# Shaping a nanobody against a DUF2922 protein

The target is a DUF2922 domain-containing protein from Eubacteriales, and the sequence used here may be just one domain of it.

Target sequence: MKGGIFKMADKSLVMTFINQEGTRANITLPGVKDNITQQEVSVVMDTIIAGNVFASSGGDLLSKHSAQVTERNVTELNVR

The binder is a nanobody of 119 residues, numbered sequentially along the chain rather than by an antibody scheme.

Starting design: QVQLVESGGGLVQAGGSLRLSCAASGSIGNILATGWYRQAPGKQRELVATITDGGSTYYADSVKGRFTISRDNAKNTVYLQMNSLKPEDTAVYYCRHAQEGGPDEIYYWGQGTQVTVSS

Structure prediction before any mutation:
Amino acid sequence: MKGGIFKMADKSLVMTFINQEGTRANITLPGVKDNITQQEVSVVMDTIIAGNVFASSGGDLLSKHSAQVTERNVTELNVR
Amino acid sequence: QVQLVESGGGLVQAGGSLRLSCAASGSIGNILATGWYRQAPGKQRELVATITDGGSTYYADSVKGRFTISRDNAKNTVYLQMNSLKPEDTAVYYCRHAQEGGPDEIYYWGQGTQVTVSS
Repeated sequence: MKGGIFKMADKSLVMTFINQEGTRANITLPGVKDNITQQEVSVVMDTIIAGNVFASSGGDLLSKHSAQVTERNVTELNVR
Repeated sequence: QVQLVESGGGLVQAGGSLRLSCAASGSIGNILATGWYRQAPGKQRELVATITDGGSTYYADSVKGRFTISRDNAKNTVYLQMNSLKPEDTAVYYCRHAQEGGPDEIYYWGQGTQVTVSS
């Protein structure tokens, strides 16, 4: 596994795979670094498939489908 | 809509070979994977082999090493090469496309082709 994609931040990486039944399966990593690259994500996804440690309802993960980075921003409002 | 037509089934002696074809036509969308399933009398339909859009494959343990799934994109056809056939392989074989079509996958099934393996 290539290191360096984990950072305590408000961004999450959503990785989508295709399983044995041909269904999409998602794995989300919270707190990823701001400057993750396509290559870093691709390597992580390959490692996840090769490790075969994640179960899905449609069987083992077979291939990469897609990936996206999502960001959450929370603004607290003082209502007291 | 997508239509799937299986062909290539038949009667074969144990140890023999057959090649099944699954030809797709119609409004073919974003295919995630194509699978071959089989159903013997009185049994549940079971997954035999999968090929994903990117070419990754899966085989059930009962057929691994004997069956090969492949795809010819020019013909919109997926094949199942079945070698070293056993009587236990006797079943109706169905192909299924899993297609991306909103929040859930859309599945298209063929009508099935009978494979009978005599001892």

The site on the target comprises strand residues Ile18, Asn19, Gly22, Thr23, Arg24, Leu62, Ser63 and His65, plus loop residues Gln20 and Glu21. The nanobody meets it with its three binding loops, CDR1, CDR2 and CDR3, and part of its framework. All structures and binding effects here come from a prediction model, not from laboratory measurement. Each round makes its swaps in the best design so far and is judged against it.

## Round 1

Do Thr52Trp and Asp104Lys improve predicted affinity?

No, predicted affinity is far poorer. Thr52 in CDR2 rests against target Ile18, Leu62 and Ser63, while Asp104 in CDR3 grazes target Arg24. The variant has no reliable pose. Crowding by tryptophan or repulsion between lysine and arginine could be responsible.

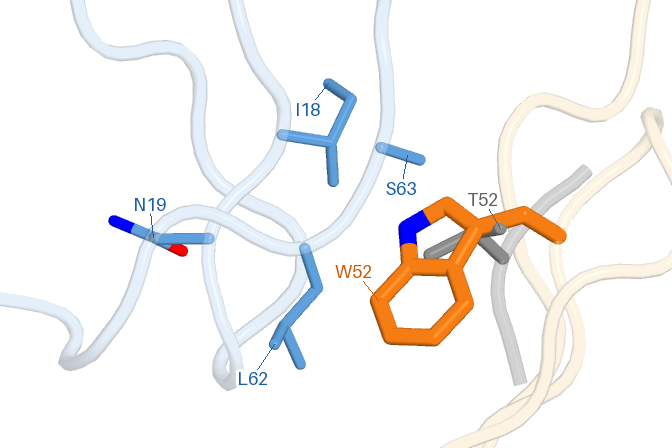
Thr52Trp beside target Ile18, Leu62 and Ser63, with the old side chain gray, the new one orange and target residues blue. Only one of the repeated predictions is pictured each time, with dashes for its possible hydrogen bonds; some don't hold up in repeat predictions, and the text doesn't count them.

## Round 2

Would you expect Ser56Trp to help the binder engage the target?

No, it should hinder engagement. Ser56 in CDR2 touches target Leu62 and hydrogen-bonds to its backbone. Tryptophan trades both contacts for one with target Ser63, and binder Arg96 loses its salt bridge to target Glu21. The bulky ring may shift the fit.

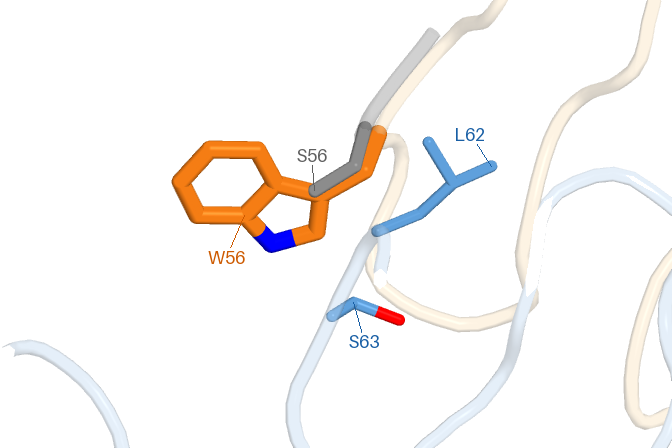
Ser56Trp with target Leu62 and Ser63.

## Round 3

How do Thr52Asn, Tyr58Arg, Arg96Thr and Glu100Ser affect affinity?

Predicted affinity drops sharply. The first two alter CDR2 residues lying against target Leu62. The others remove the CDR3 charges that pair with target Glu21 and Arg24. No dependable pose emerges, and the blame cannot be assigned to one swap.

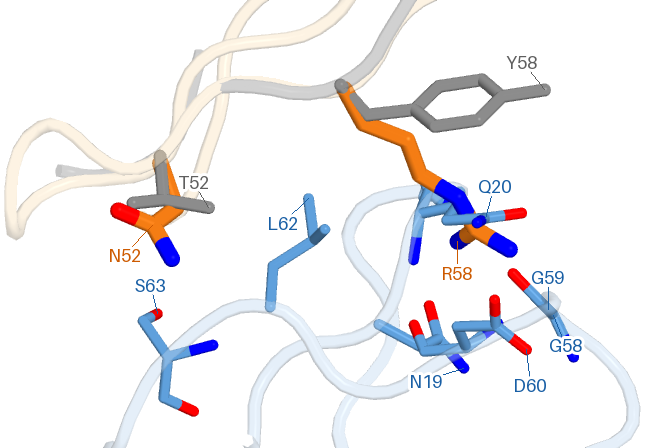
Thr52Asn and Tyr58Arg, laid onto the earlier design's pose, near target Gln20, Leu62 and Ser63.

## Round 4

Is Gly102Tyr worth synthesizing for tighter binding?

Probably not, as predicted binding looks unchanged. Gly102 in CDR3 hydrogen-bonds to target Arg24 through its backbone. Tyrosine finds no lasting contact, but neighboring Gly101 takes over the bond, suggesting that the loop can adjust.

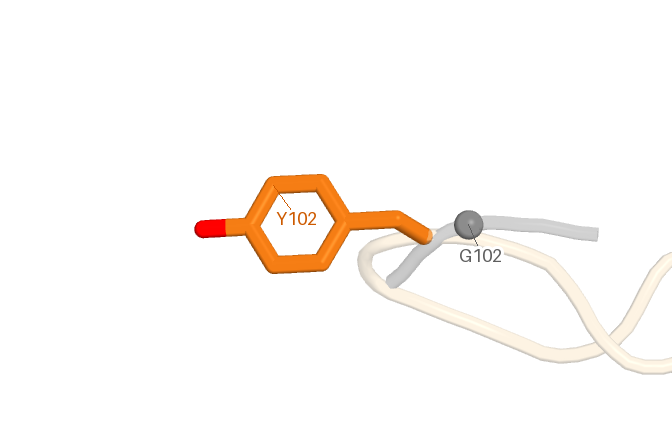
Gly102Tyr, with no target residue close enough to be drawn.

## Round 5

Could you check whether Leu32Gln, Thr50Leu, Thr52His and Glu105Gln give the target a stronger partner?

The model predicts a much weaker one, with no trustworthy pose. Leu32 in CDR1 lies against target Ile18 and Arg24, Thr50 in CDR2 hydrogen-bonds to the backbone of target Gln20, and Glu105 in CDR3 pairs with Arg24. The swaps make the first polar, remove the second's hydroxyl, neutralize the third and enlarge position 52, so several causes are plausible.

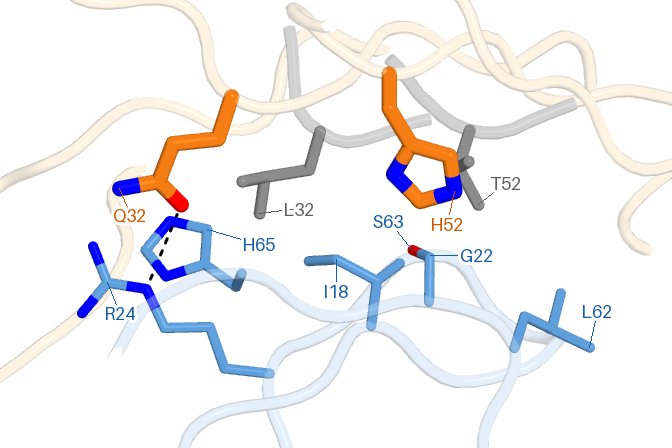
Thr52His and Leu32Gln among target Ile18, Arg24, Leu62 and His65.

## Round 6

Does Leu32Met give better affinity than the best design so far?

No, predicted affinity is about equal, and leucine stays. Methionine keeps the contact with target Arg24 and exchanges target Ile18 for His65, while several CDR3 contacts rearrange. Another sizeable nonpolar side chain seems able to fill this space.

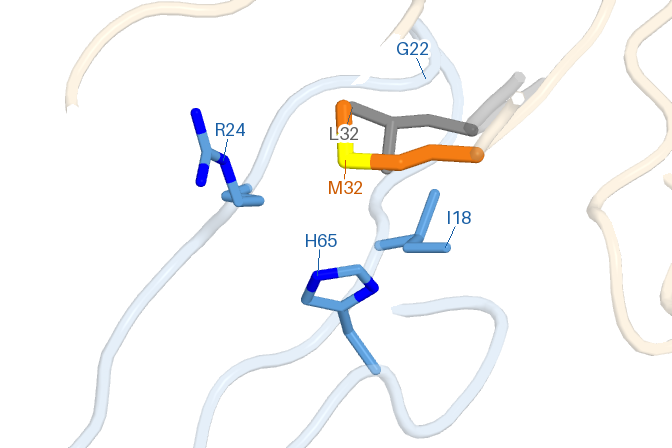
Leu32Met with target Ile18, Arg24 and His65.

## Round 7

Should Tyr58Asp and Arg96Ile help the binder engage?

No, they should hinder it severely. Tyr58 covers target Gln20 and Leu62, and Arg96 grips target Glu21 with a salt bridge and a hydrogen bond to its backbone. Aspartate lacks the broad ring and isoleucine the charge, and either loss may explain why the model cannot place the variant reliably.

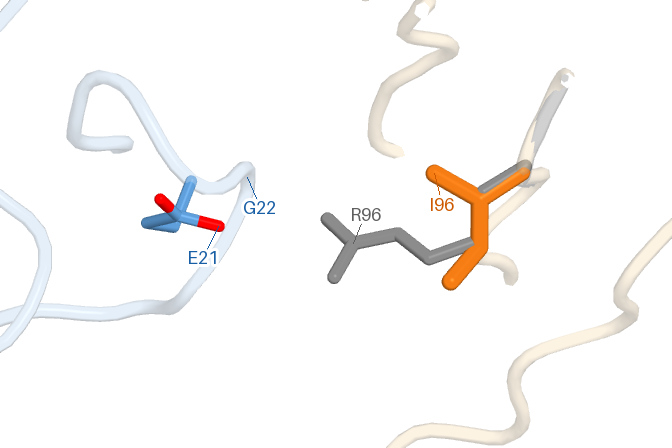
Arg96Ile, laid onto the earlier design's pose, near target Glu21 and Gly22.

## Round 8

What does Glu105Asp do to affinity?

It has no discernible predicted effect, so glutamate stays. The shorter aspartate loses contact with target Thr23 and the hydrogen bond to the backbone of target Arg24, but keeps the salt bridge to Arg24. Charge may matter more here than reach.

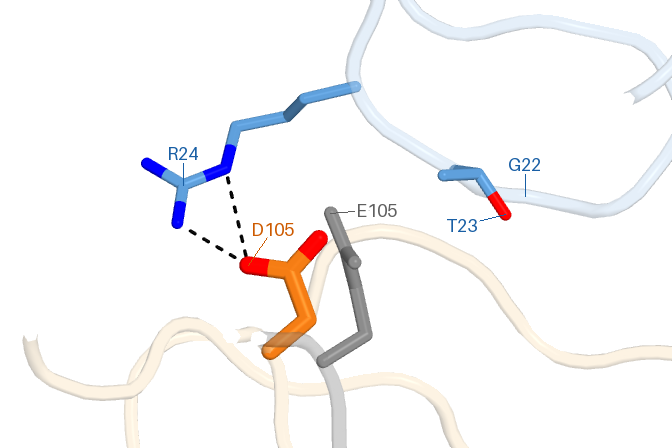
Glu105Asp with target Thr23 and Arg24.

## Round 9

Is Thr50Asp worth making if the goal is tighter binding?

No, it is predicted to bind far worse. Thr50 nestles against target Gln20 and Leu62 and hydrogen-bonds to the Gln20 backbone. This one swap leaves no credible pose, perhaps because it buries a negative charge beside a leucine and close to target Glu21.

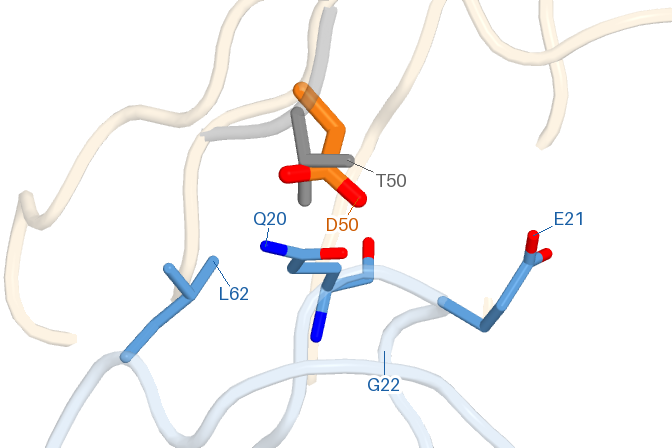
Thr50Asp, laid onto the earlier design's pose, near target Gln20, Glu21 and Leu62.

## Round 10

Do Tyr58Leu and Arg96Val give the target a stronger partner?

No, a far weaker one is predicted, and its placement is uncertain. Leucine could in principle lie against target Leu62, but it lacks tyrosine's flat face, and valine cannot pair with target Glu21. The two effects cannot be separated.

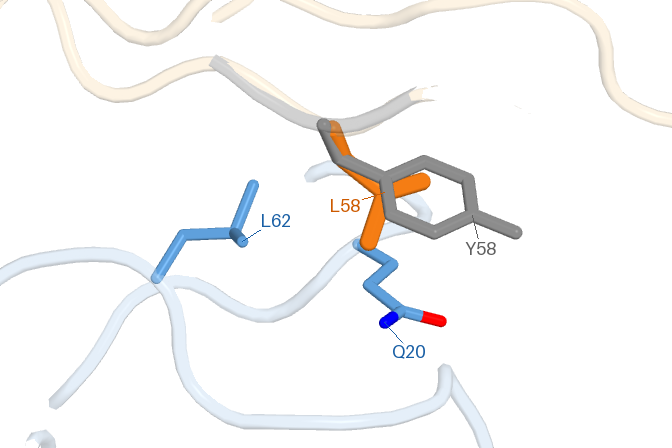
Tyr58Leu, laid onto the earlier design's pose, near target Gln20 and Leu62.

## Round 11

Do Thr57Val and Tyr58Gln bring better affinity?

No, computed affinity is much poorer, with no reliable pose. Thr57 in CDR2 only brushes target Leu62, whereas Tyr58 lies against both Leu62 and target Gln20. That makes the lost ring the likelier cause, though it is not tested alone.

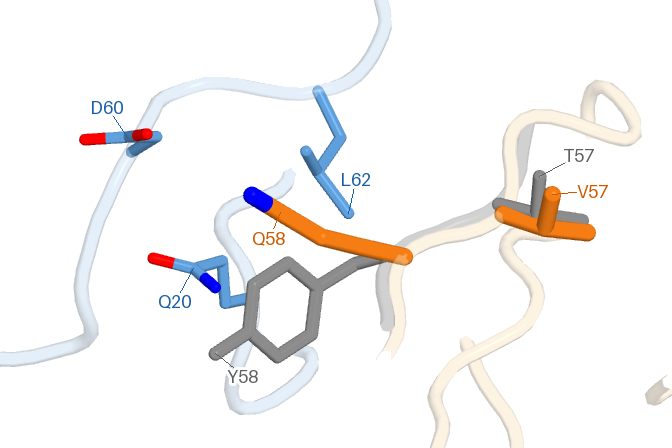
Tyr58Gln and Thr57Val near target Gln20 and Leu62.

## Round 12

Would you expect Tyr58Gln with Asp104Ser to help engagement?

No, the pair should greatly hinder it, and the pose is again uncertain. Asp104 has only a glancing contact with target Arg24 to lose. Glutamine at 58 is the swap shared with the previous round, which strengthens the suspicion that target Gln20 and Leu62 need the tyrosine.

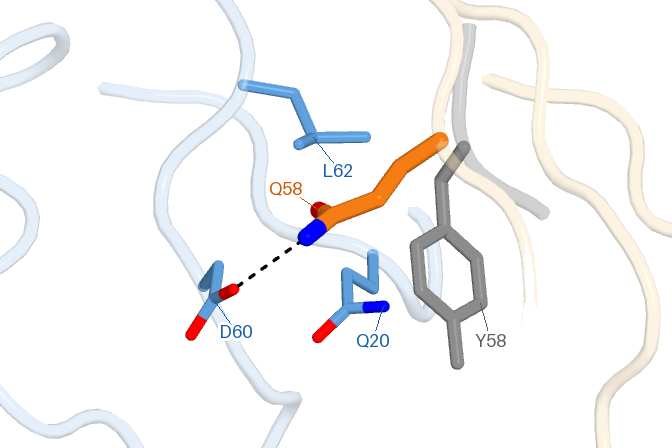
Tyr58Gln near target Gln20, Asp60 and Leu62.

## Round 13

How does affinity respond to Thr34Asn and Asp53Ser?

Predicted affinity increases, and this becomes the best design so far. Position 34 in CDR1 makes no lasting target contact before or after, and position 53 in CDR2 goes from none to grazing target Ile18. Elsewhere, binder Glu100 gains a hydrogen bond to target His65 and the Asp104 backbone gains one to target Arg24, while Leu32 and Ala98 lose some packing. The benefit may be indirect, and neither swap can claim it alone.

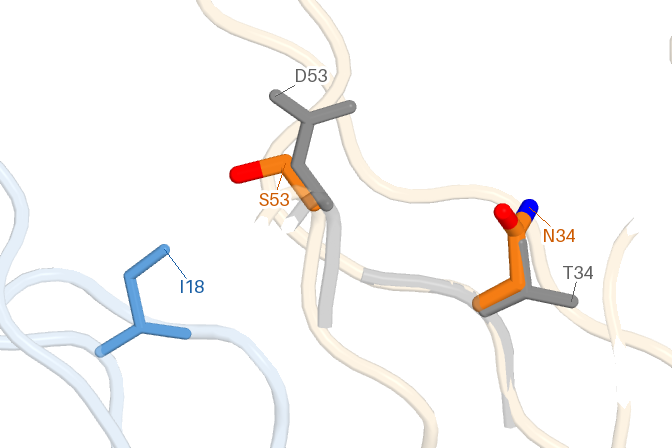
Asp53Ser and Thr34Asn with target Ile18.

## Round 14

Is a variant with Ser56Arg and Tyr58His worth synthesizing?

No, it is expected to bind far worse. Arginine keeps serine's contacts with target Leu62. Histidine still lies against target Gln20 and Leu62, and even adds a hydrogen bond to Gln20. The contacts do not explain this loss.

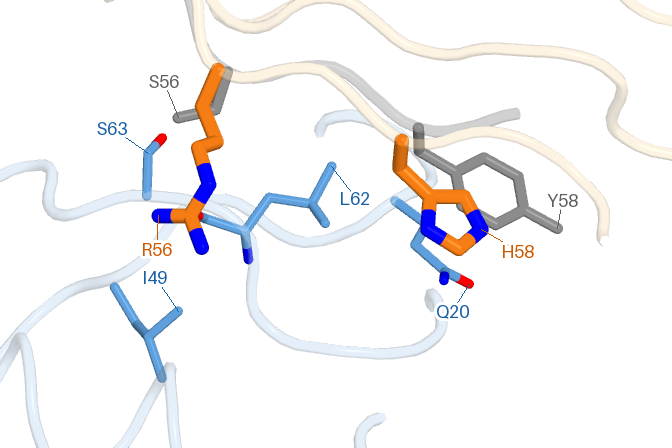
Tyr58His and Ser56Arg with target Gln20, Leu62 and Ser63.

## Round 15

Could you check whether Tyr107Phe makes a stronger partner for the target?

Yes, a stronger one is predicted, and the swap is carried forward. Tyr107 in CDR3 hydrogen-bonds to target Thr23, whereas phenylalanine, lacking the hydroxyl, rests against it. Binder Ala33 also meets target Gly22, though Thr52 loses contact with target Ser63. Nonpolar contact seems to serve better here than the hydrogen bond.

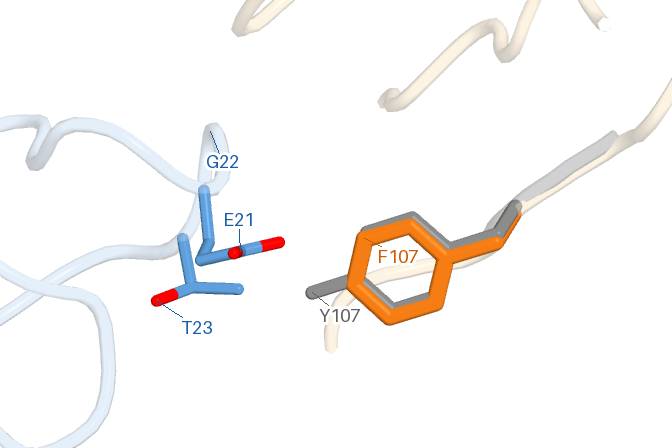
Tyr107Phe with target Glu21, Gly22 and Thr23.

## Round 16

Does Ala98Ser improve affinity over the best design so far?

No, modelled affinity is about equal, so the swap is set aside. Ala98 in CDR3 only skims target Gly22, while serine sits against it and hydrogen-bonds to its backbone. Losses elsewhere may offset this, including the bond from binder Arg96 to the backbone of target Glu21.

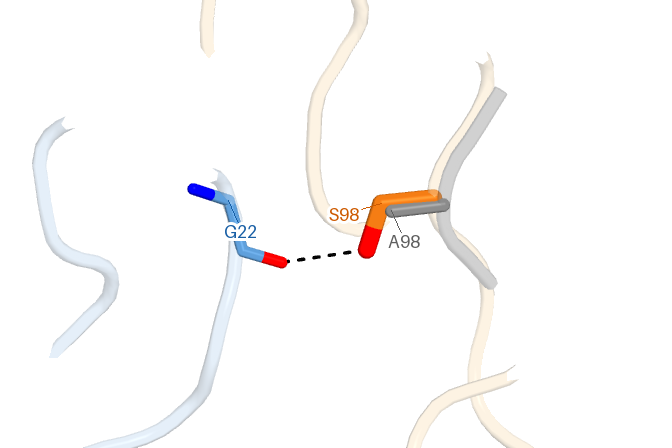
Ala98Ser with target Gly22.

## Round 17

Should Glu105Asn help the binder engage the target?

No, it should hinder engagement badly. Asparagine hydrogen-bonds to target Arg24 but loses the salt bridge and the contact with target Thr23. Aspartate, similar in size, was tolerated in round 8, which points to the missing negative charge.

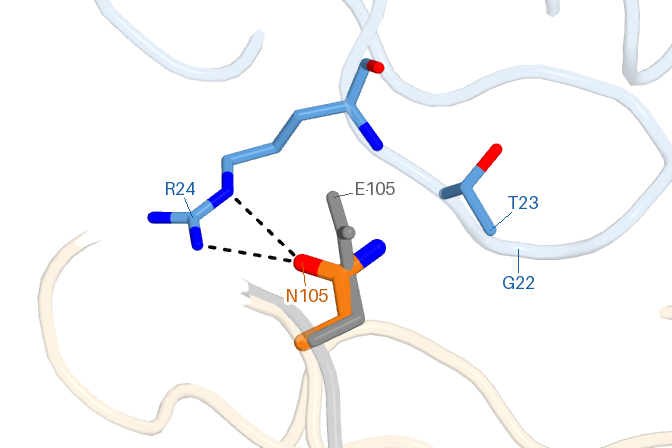
Glu105Asn with target Thr23 and Arg24.

## Round 18

What is the effect of Leu32Ser on affinity?

Predicted affinity falls steeply. Leucine lies against target Arg24, but serine only brushes target Ile18 and Gly22, and the Asp104 backbone loses its bond to Arg24. Since methionine was tolerated, this position probably needs nonpolar bulk.

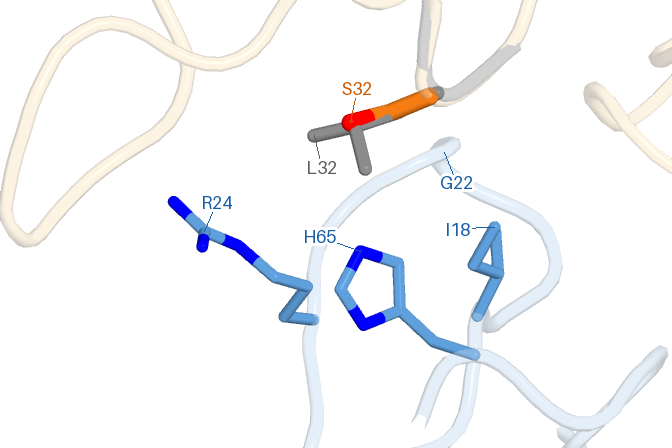
Leu32Ser with target Ile18, Gly22 and Arg24.

## Round 19

Is it worth making Gly29Thr, Ile31Val, Gly54Ala and Ala98Ser together?

Yes, likely so: predicted binding improves, and all four are kept. Positions 29 and 31 in CDR1 make no lasting target contact before or after. Ala54 in CDR2 newly grazes target Ser63, and Ser98 hydrogen-bonds to the backbone of target Gly22. Ala98Ser alone was neutral, so the gain seems to need at least one of the others, perhaps through loop shape.

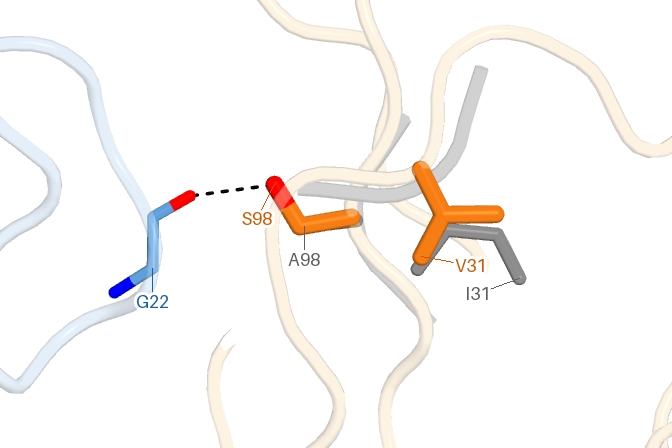
Ala98Ser and Ile31Val with target Gly22.

## What does this target want from a binder?

The best design overall comes from round 19 and carries Gly29Thr, Ile31Val, Thr34Asn, Asp53Ser, Gly54Ala, Ala98Ser and Tyr107Phe. It is predicted to bind far better than the start, with moderate confidence in the modelled interface.

Final design: QVQLVESGGGLVQAGGSLRLSCAASGSITNVLANGWYRQAPGKQRELVATITSAGSTYYADSVKGRFTISRDNAKNTVYLQMNSLKPEDTAVYYCRHSQEGGPDEIFYWGQGTQVTVSS

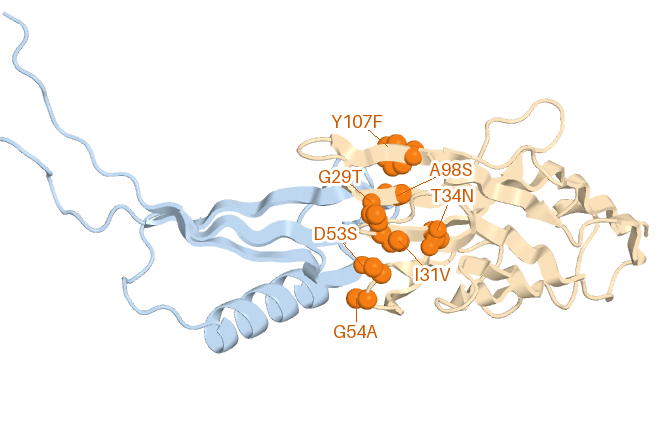
The whole final complex, with the target pale blue, the binder pale orange and side chains that differ from the start as orange spheres.

Around target Arg24, the predictions favor a negative charge at binder position 105 and a sizeable nonpolar residue at 32, supported by Glu100 and backbone hydrogen bonds from CDR3. They prefer phenylalanine to tyrosine at 107, against target Thr23, and accept serine at 98, facing target Gly22.

Around target Ile18, Gln20 and Leu62, they favor keeping the small, hydroxyl-bearing Thr50, Thr52 and Ser56 and the ring of Tyr58. Target Glu21 is met by Arg96 and framework Tyr37, and Gln20 also by framework Leu47. The case for Thr52, Tyr58 and Arg96 is less direct, since each was changed only alongside other swaps.

The predictions argue against aspartate at 50, tryptophan at 56, serine at 32 and losing the charge at 105. They favor preserving the central contacts and making modest changes around them, and an added hydrogen bond is no guarantee of better predicted binding.